Student: Which surface of the target does the binder cover?

Tutor: A mostly helical patch of an HTH MarR-type domain-containing protein from Pseudomonadota. Structures and binding outcomes here are all computed, not measured.

Student: The target sequence is: MDRAAQAVEQWNRERPDLDVSSMLLLGRLGEAALVIARERLNPLFAEYGLQPGEFDVLATLRRSGAPYALTPTALYDAAMMSSGGMTNRIDRLQQARWVERRPNPEDGRGTLVALTKAGFALIDEVVGAHVANQRAVLSVLTETEQRQLAKLLGKLIEGQRVDGG

The starting binder, our first reference, is: SKEKEELAERFTRILELAKEEGLLTEEEVVEMAKAFFKLSSEELKELSKRLAKVFKESKGVSEKEFFERLRKAILDFLNQ

Here is the predicted structure of the unmutated complex.
Amino acid sequence: MDRAAQAVEQWNRERPDLDVSSMLLLGRLGEAALVIARERLNPLFAEYGLQPGEFDVLATLRRSGAPYALTPTALYDAAMMSSGGMTNRIDRLQQARWVERRPNPEDGRGTLVALTKAGFALIDEVVGAHVANQRAVLSVLTETEQRQLAKLLGKLIEGQRVDGG
Amino acid sequence: SKEKEELAERFTRILELAKEEGLLTEEEVVEMAKAFFKLSSEELKELSKRLAKVFKESKGVSEKEFFERLRKAILDFLNQ
């Protein structure tokens, strides 16, 4: 029994007056994301010597198209990362020679972060492995279930949109 | 299978980059690519694991040395 189901069972005993079915759904959503990352995604990145934040930087550069180069600000804006540490991630990737810093021809004081040829080879391989791994993770669901789940999650995300001030 | 083809194509792209570094001729790339397409699913997955180890162990090496290590790992695997 997963943790969300255990918690719901406990609440049904302690507060039978409450309908806690929302805790099952949202609890499982959160637990699934954590378990998948911990057990399937992060170990794959580690096989290539990458932390998840490092993968995000490389993937962002790779999908940006030739010349696979972005400013640190553009990386921050385009990446899936939610927190600081971008400079440290870039520094580690540069030390590993997966990226390099170049002068920005569009900005005389700025820099670009770019994939090296080795970094390109690495991320191209990791992305292929990552997609295959994700397909394996999702294989416990039928294709119809996967499509429906993707639609429902998109609906939940859009429903939380707040007009910015 | 489609999965096997995707793996073989990914490994072939590594060979093309090694060719750009001057480590392989076009003929060698073609011959090695043909070998990938003859491998079983299990063999391709095993090669993938060996390459992951090369990537992990090659942090900070020069580009030439990096692609030489990849080339060597692939050749060693194909010749076993």

Round 1 is S48A+K59E. Binder Ser48 grazes target Tyr48 and Glu125; Lys59 hydrogen-bonds to the target's Gly49 backbone and rests against Ala96 and Trp98. Is this an upgrade?

Tutor: No, a large predicted downgrade, with no reliable docking. Reversing the charge at 59 may contribute, but the effects are inseparable.

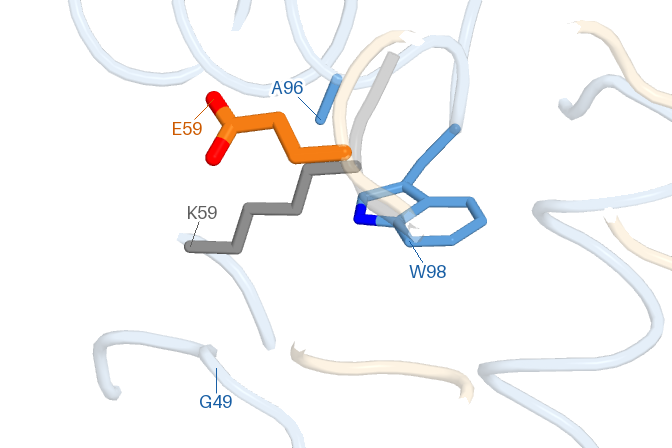
K59E overlaid on the reference pose near target Gly49, Ala96 and Trp98, with old side chain gray, new orange and target blue. Each close-up shows one of several predicted models, with close polar atoms joined by dashes; the text counts only contacts that most of the models share.

Student: Next is R10Y+E63R. Binder Arg10 salt-bridges target Glu125, and Glu63 hydrogen-bonds to the target backbone at Lys117 and Ala118. Does this variant hold on more tightly?

Tutor: Seemingly not; its predicted grip loosens sharply, leaving no dependable pose. Tyrosine lacks arginine's charge, and arginine cannot accept backbone hydrogen bonds like glutamate.

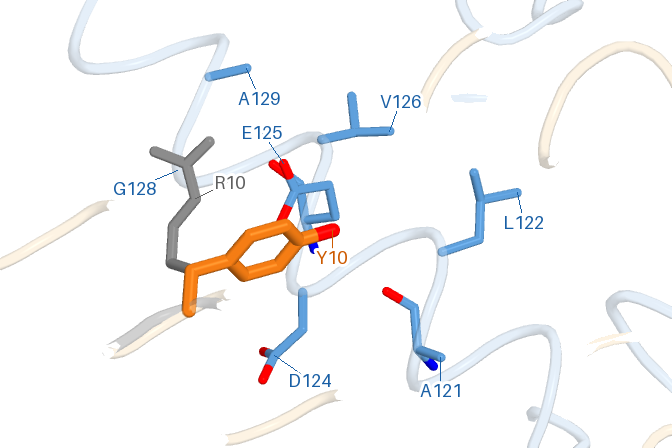
R10Y overlaid near target Asp124, Glu125 and Gly128.

Student: Binder Ile14 brushes target Glu125, and Phe67 lies against target Lys117, Ala118 and Ala121. True or false: I14V+F67L strengthens binding.

Tutor: False; predicted binding is much weaker. Val14 still brushes Glu125, but Leu67 loses steady contact and Glu63's backbone bonds vanish. The ring may brace that corner.

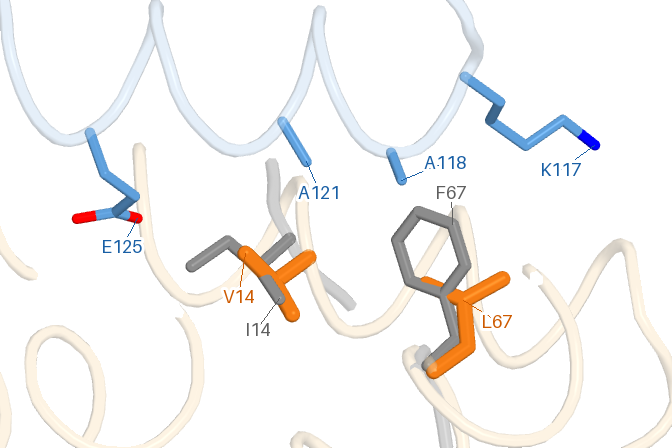
I14V+F67L near target Lys117, Ala118, Ala121 and Glu125.

Student: R10K+F11T changes the binder arginine paired with target Glu125 and a phenylalanine grazing it. An upgrade?

Tutor: No, a steep predicted downgrade. Lys10 only skims target Asp124, Val127 and Gly128, and Thr11 has no steady partner. Positive charge alone may not replace arginine's broad tip.

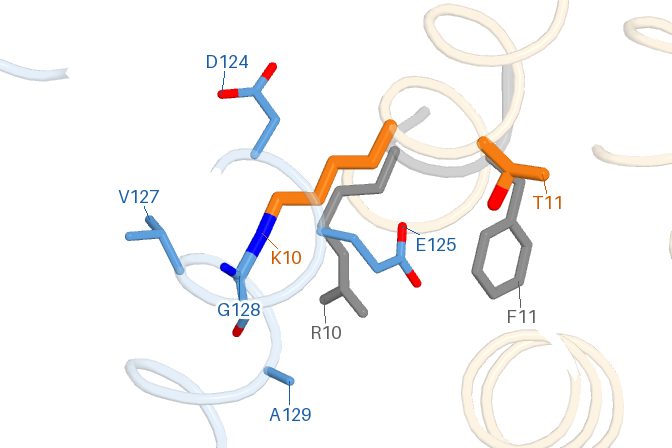
R10K+F11T near target Asp124, Glu125 and Gly128.

Student: Consider I14L+L17H+E63Q+F66W. Binder Ile14 brushes target Glu125, Leu17 meets Ala121, Glu63 bonds to the Lys117 and Ala118 backbone, and Phe66 contacts Trp98 and Ala118. A tighter hold?

Tutor: Seemingly not; it is modelled as far looser, without a credible placement. No single substitution can be blamed.

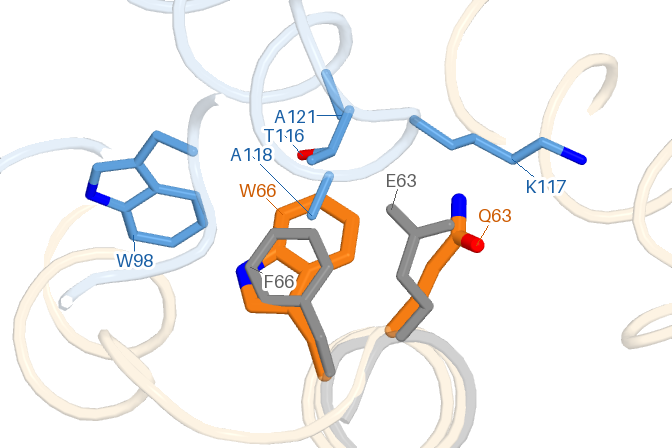
E63Q+F66W overlaid near target Trp98, Lys117 and Ala118.

Student: Binder Arg13 salt-bridges target Asp124, and binder Glu21 pairs with target Lys117. True or false: R13S+E21R improves binding.

Tutor: False; predicted binding drops greatly and docking becomes uncertain. Removing both charge pairs and facing lysine with arginine probably explains it.

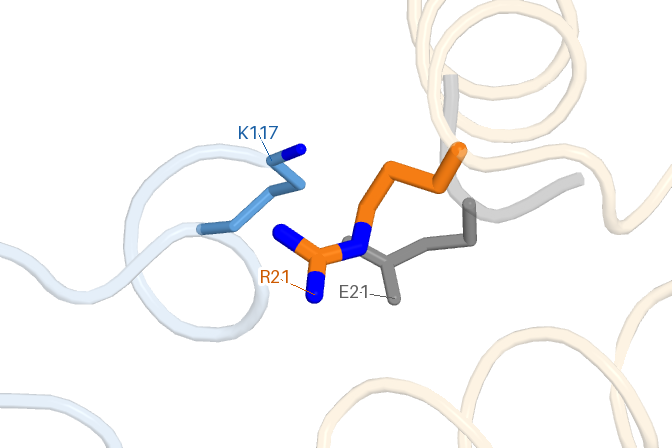
E21R overlaid near target Lys117.

Student: In R10L+S48R, binder Arg10 starts paired with target Glu125, while Ser48 grazes target Tyr48 and Glu125. An upgrade?

Tutor: No, a large predicted downgrade, with no trustworthy pose. Leucine cannot form the salt bridge, and arginine at 48 apparently doesn't compensate.

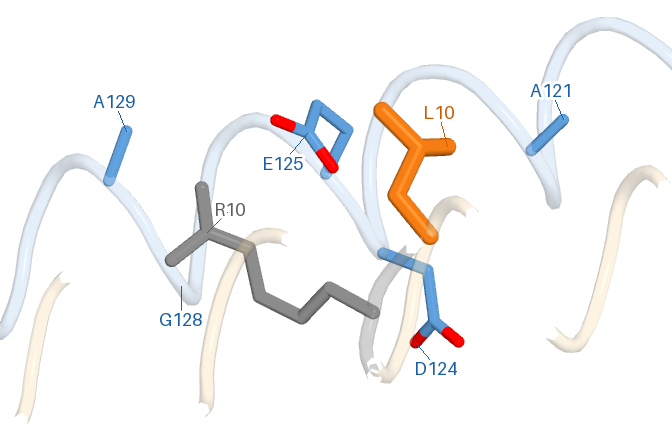
R10L overlaid near target Glu125 and Gly128.

Student: R10Q+A52V replaces that same arginine and binder Ala52, which touches target Tyr48. Does it grip harder?

Tutor: Seemingly not; the computed grip is far looser and the placement unresolved. Glutamine is polar but uncharged, and valine may crowd the tyrosine.

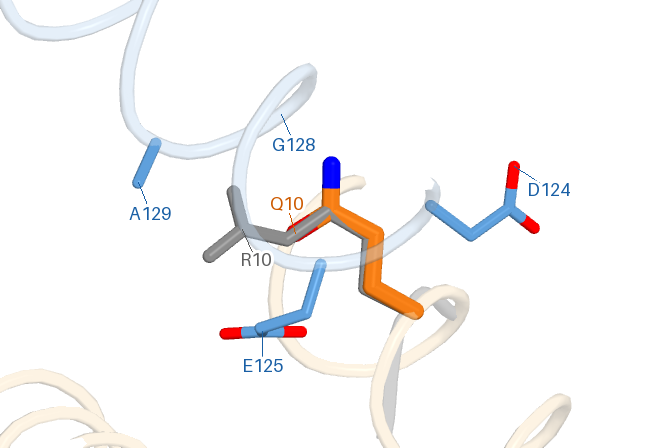
R10Q overlaid near target Asp124, Glu125 and Gly128.

Student: Binder Glu6 salt-bridges target Arg135, and Phe11 grazes target Glu125. True or false: E6D+F11V strengthens binding.

Tutor: False; predicted binding gets weaker. Neither new residue keeps steady contact. Shorter aspartate may make the bridge less dependable, or Phe11 may support its helix.

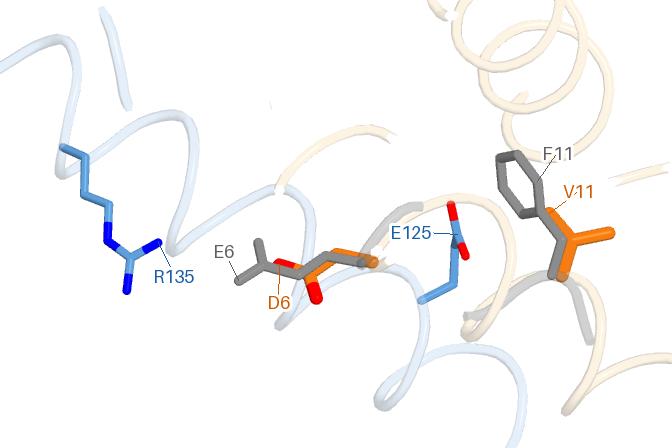
E6D+F11V near target Glu125 and Arg135.

Student: Now A52E+F55L. Both binder residues touch target Tyr48, and Phe55 also reaches Ala121, Leu122 and Glu125. An upgrade?

Tutor: No, a major predicted downgrade, without convincing docking. Leucine may underfill Phe55's space, while glutamate brings charge near target Glu47.

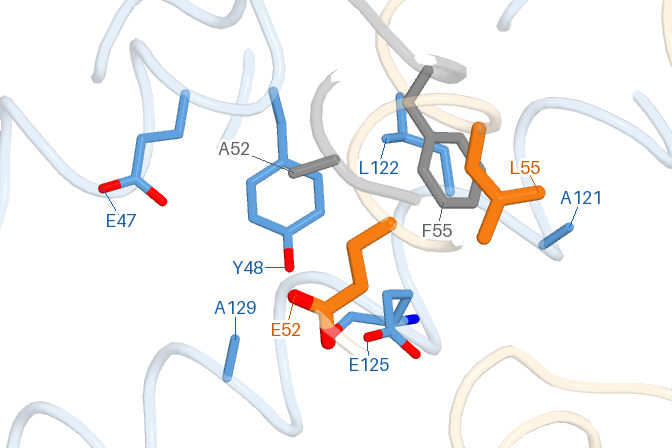
A52E+F55L overlaid near target Glu47, Tyr48 and Leu122.

Student: R13Q+E63Y changes the binder's partners for target Asp124 and the Lys117 and Ala118 backbone. Does it hold more tightly?

Tutor: Seemingly not; the predicted hold slackens greatly, and no clear pose emerges. Both lose charges that plausibly suit those sites.

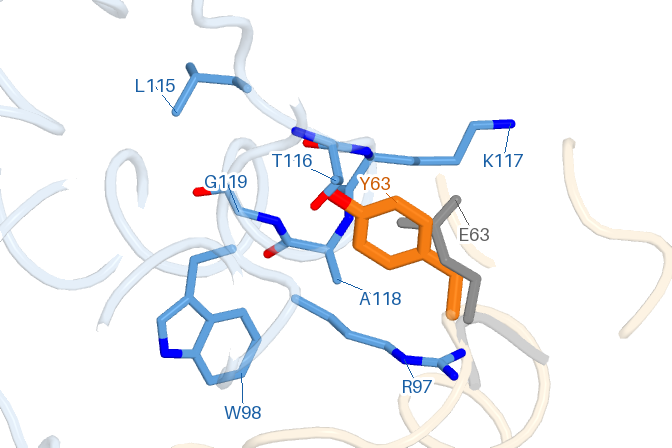
E63Y overlaid near target Thr116, Lys117 and Ala118.

Student: Binder Phe11 grazes target Glu125, and Glu21 pairs with target Lys117. True or false: F11L+E21P helps binding.

Tutor: False; it is computed to be much weaker, with uncertain placement. Proline removes the charge and could distort the helix.

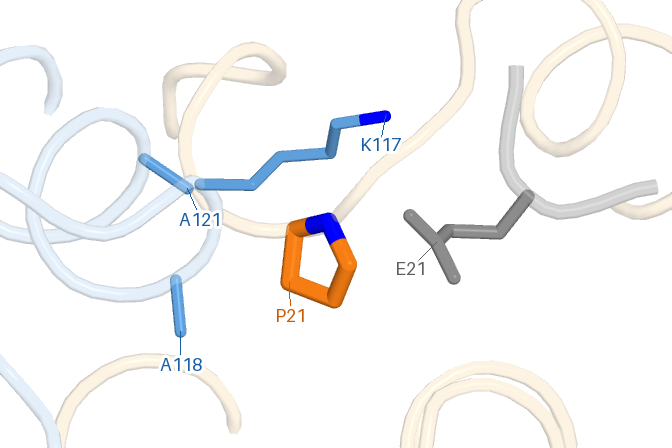
E21P overlaid near target Lys117.

Student: Next, K59R+K64E. Binder Lys59 touches target Gly49, Ala96 and Trp98, near positive Arg92; Lys64 has no steady partner. An upgrade?

Tutor: Yes, a predicted upgrade, and the new reference. Arg59 keeps those contacts and salt-bridges target Glu54, while Glu64 makes no steady contact. Binder Arg10 gains target Ala129 and Phe66 gains Ala121, though binder Glu20 loses its Lys117 bridge. Arginine's reach is a plausible cause, but isn't isolated.

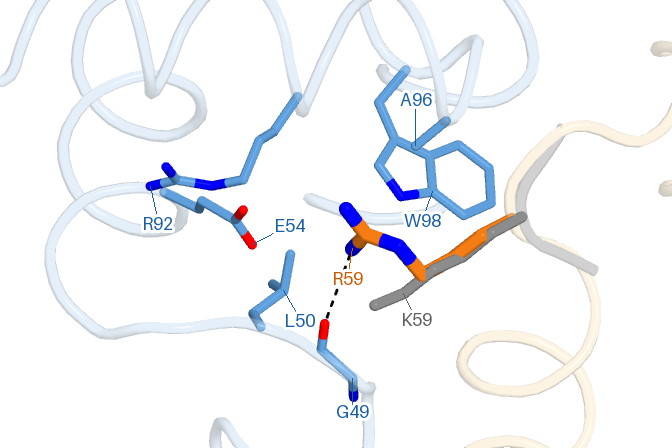
K59R near target Gly49, Glu54, Ala96 and Trp98.

Student: Binder Leu17 now touches target Phe120 and Ala121; Phe66 touches target Trp98, Ala118 and Ala121. Does L17F+F66L grip more tightly?

Tutor: Seemingly not; its predicted grip loosens drastically, with no reliable docking. Either added bulk at 17 or the missing ring at 66 could be responsible.

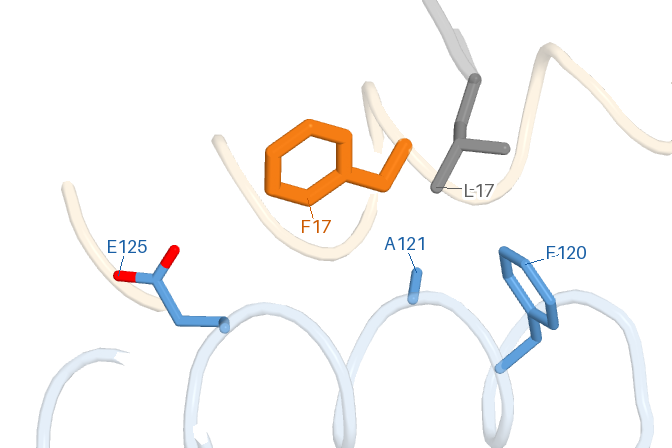
L17F near target Phe120 and Ala121.

Student: Binder Ala52 contacts target Glu47 and Tyr48, and Arg59 bridges to target Glu54. True or false: A52L+R59K strengthens binding.

Tutor: False; predicted binding is far weaker and the pose unsettled. The starting design docks with Lys59, so crowding by Leu52 is the likelier culprit.

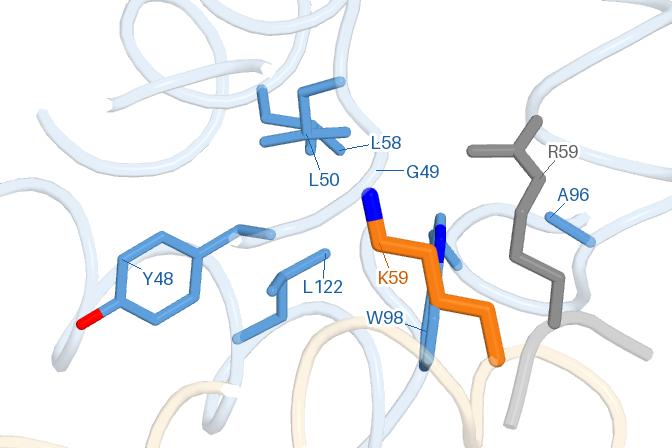
R59K overlaid near target Gly49, Ala96 and Trp98.

Student: Consider E16K+L17F+R71K+F77V. Of these binder residues, only Leu17 steadily touches the target, at Phe120 and Ala121. An upgrade?

Tutor: Yes, a predicted upgrade, so all four carry forward. Phe17 keeps both contacts and adds target Asp124; the others stay off the interface. Binder Phe55 and Phe66 lose target Ala121. The broader ring may help, though credit can't be assigned. Its tolerance here points to F66L in round 14.

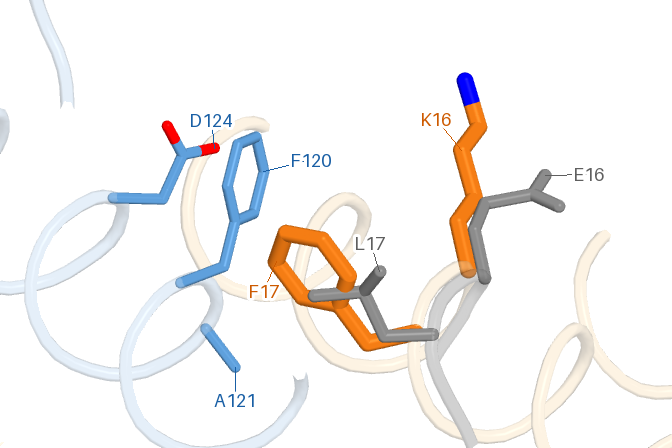
E16K+L17F near target Phe120, Ala121 and Asp124.

Student: E6D+R59N changes binder Glu6, paired with target Arg135, and Arg59, which engages target Gly49, Glu54, Ala96 and Trp98. A tighter hold?

Tutor: Seemingly not; the predicted grip loosens. Asp6 keeps its bridge this time, but Asn59 touches only Ala96. Binder Phe55 and Glu63 gain packing against target Ala121 and Ala118, respectively. Asparagine's short, neutral side chain is the likelier problem.

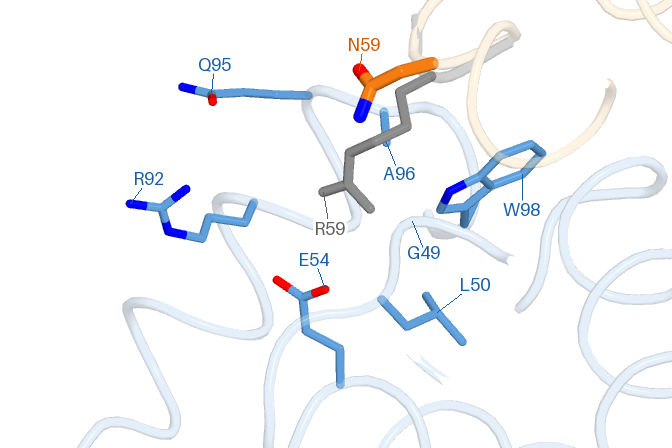
R59N near target Gly49, Glu54, Ala96 and Trp98.

Student: Binder Phe17 covers target Phe120, Ala121 and Asp124, Val61 grazes Arg97, Glu63 bonds to the Lys117 and Ala118 backbone, and Phe67 contacts both plus Ala121. True or false: F17M+V61T+E63R+F67Y strengthens binding.

Tutor: False; predicted binding falls steeply, with no credible pose. Arginine beside target Lys117 is one suspect among the four.

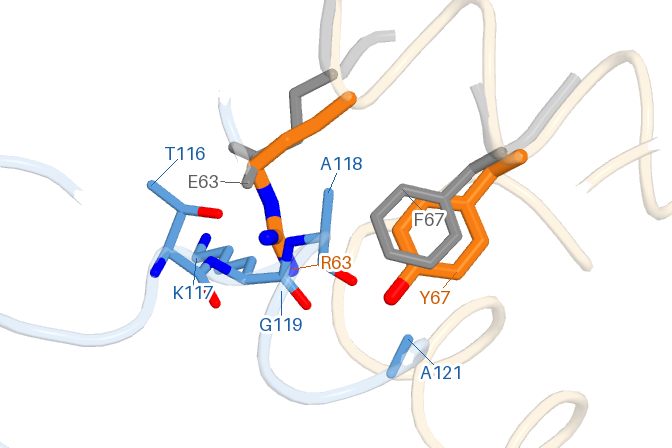
E63R+F67Y overlaid near target Lys117, Ala118 and Ala121.

Student: Which design comes out best?

Tutor: Round 16's, carrying E16K+L17F+K59R+K64E+R71K+F77V. It has a confidently modelled interface and is predicted to bind better than the start.

Its sequence is: SKEKEELAERFTRILKFAKEEGLLTEEEVVEMAKAFFKLSSEELKELSKRLAKVFKESRGVSEEEFFERLKKAILDVLNQ

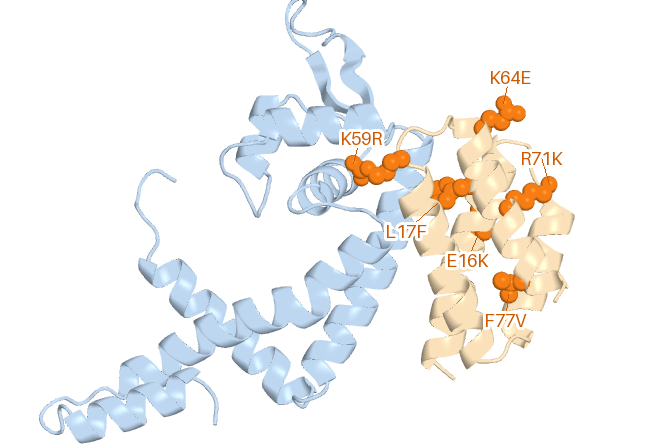
The final complex, with target pale blue, binder pale orange and side chains differing from the start as orange spheres.

Student: What does this target want from a binder?

Tutor: The predictions favor a nonpolar center edged with matched charges, though grouped substitutions make individual roles tentative. Binder phenylalanines at 17, 55, 66 and 67 cover target Phe120, Tyr48, Trp98 and Ala118, respectively. Binder arginines at 10, 13 and 59 meet target Glu125, Asp124 and Glu54, while glutamates at 6 and 21 meet target Arg135 and Lys117. Binder Glu63 bonds to the target backbone at Lys117 and Ala118, and Gly60 to target Ala96 and Arg97.

The predictions argue against enlarging binder Ala52, replacing Phe11, shrinking the rings at 55, 66 or 67 to leucine, swapping Arg10 even for lysine, or neutralizing or reversing those charges.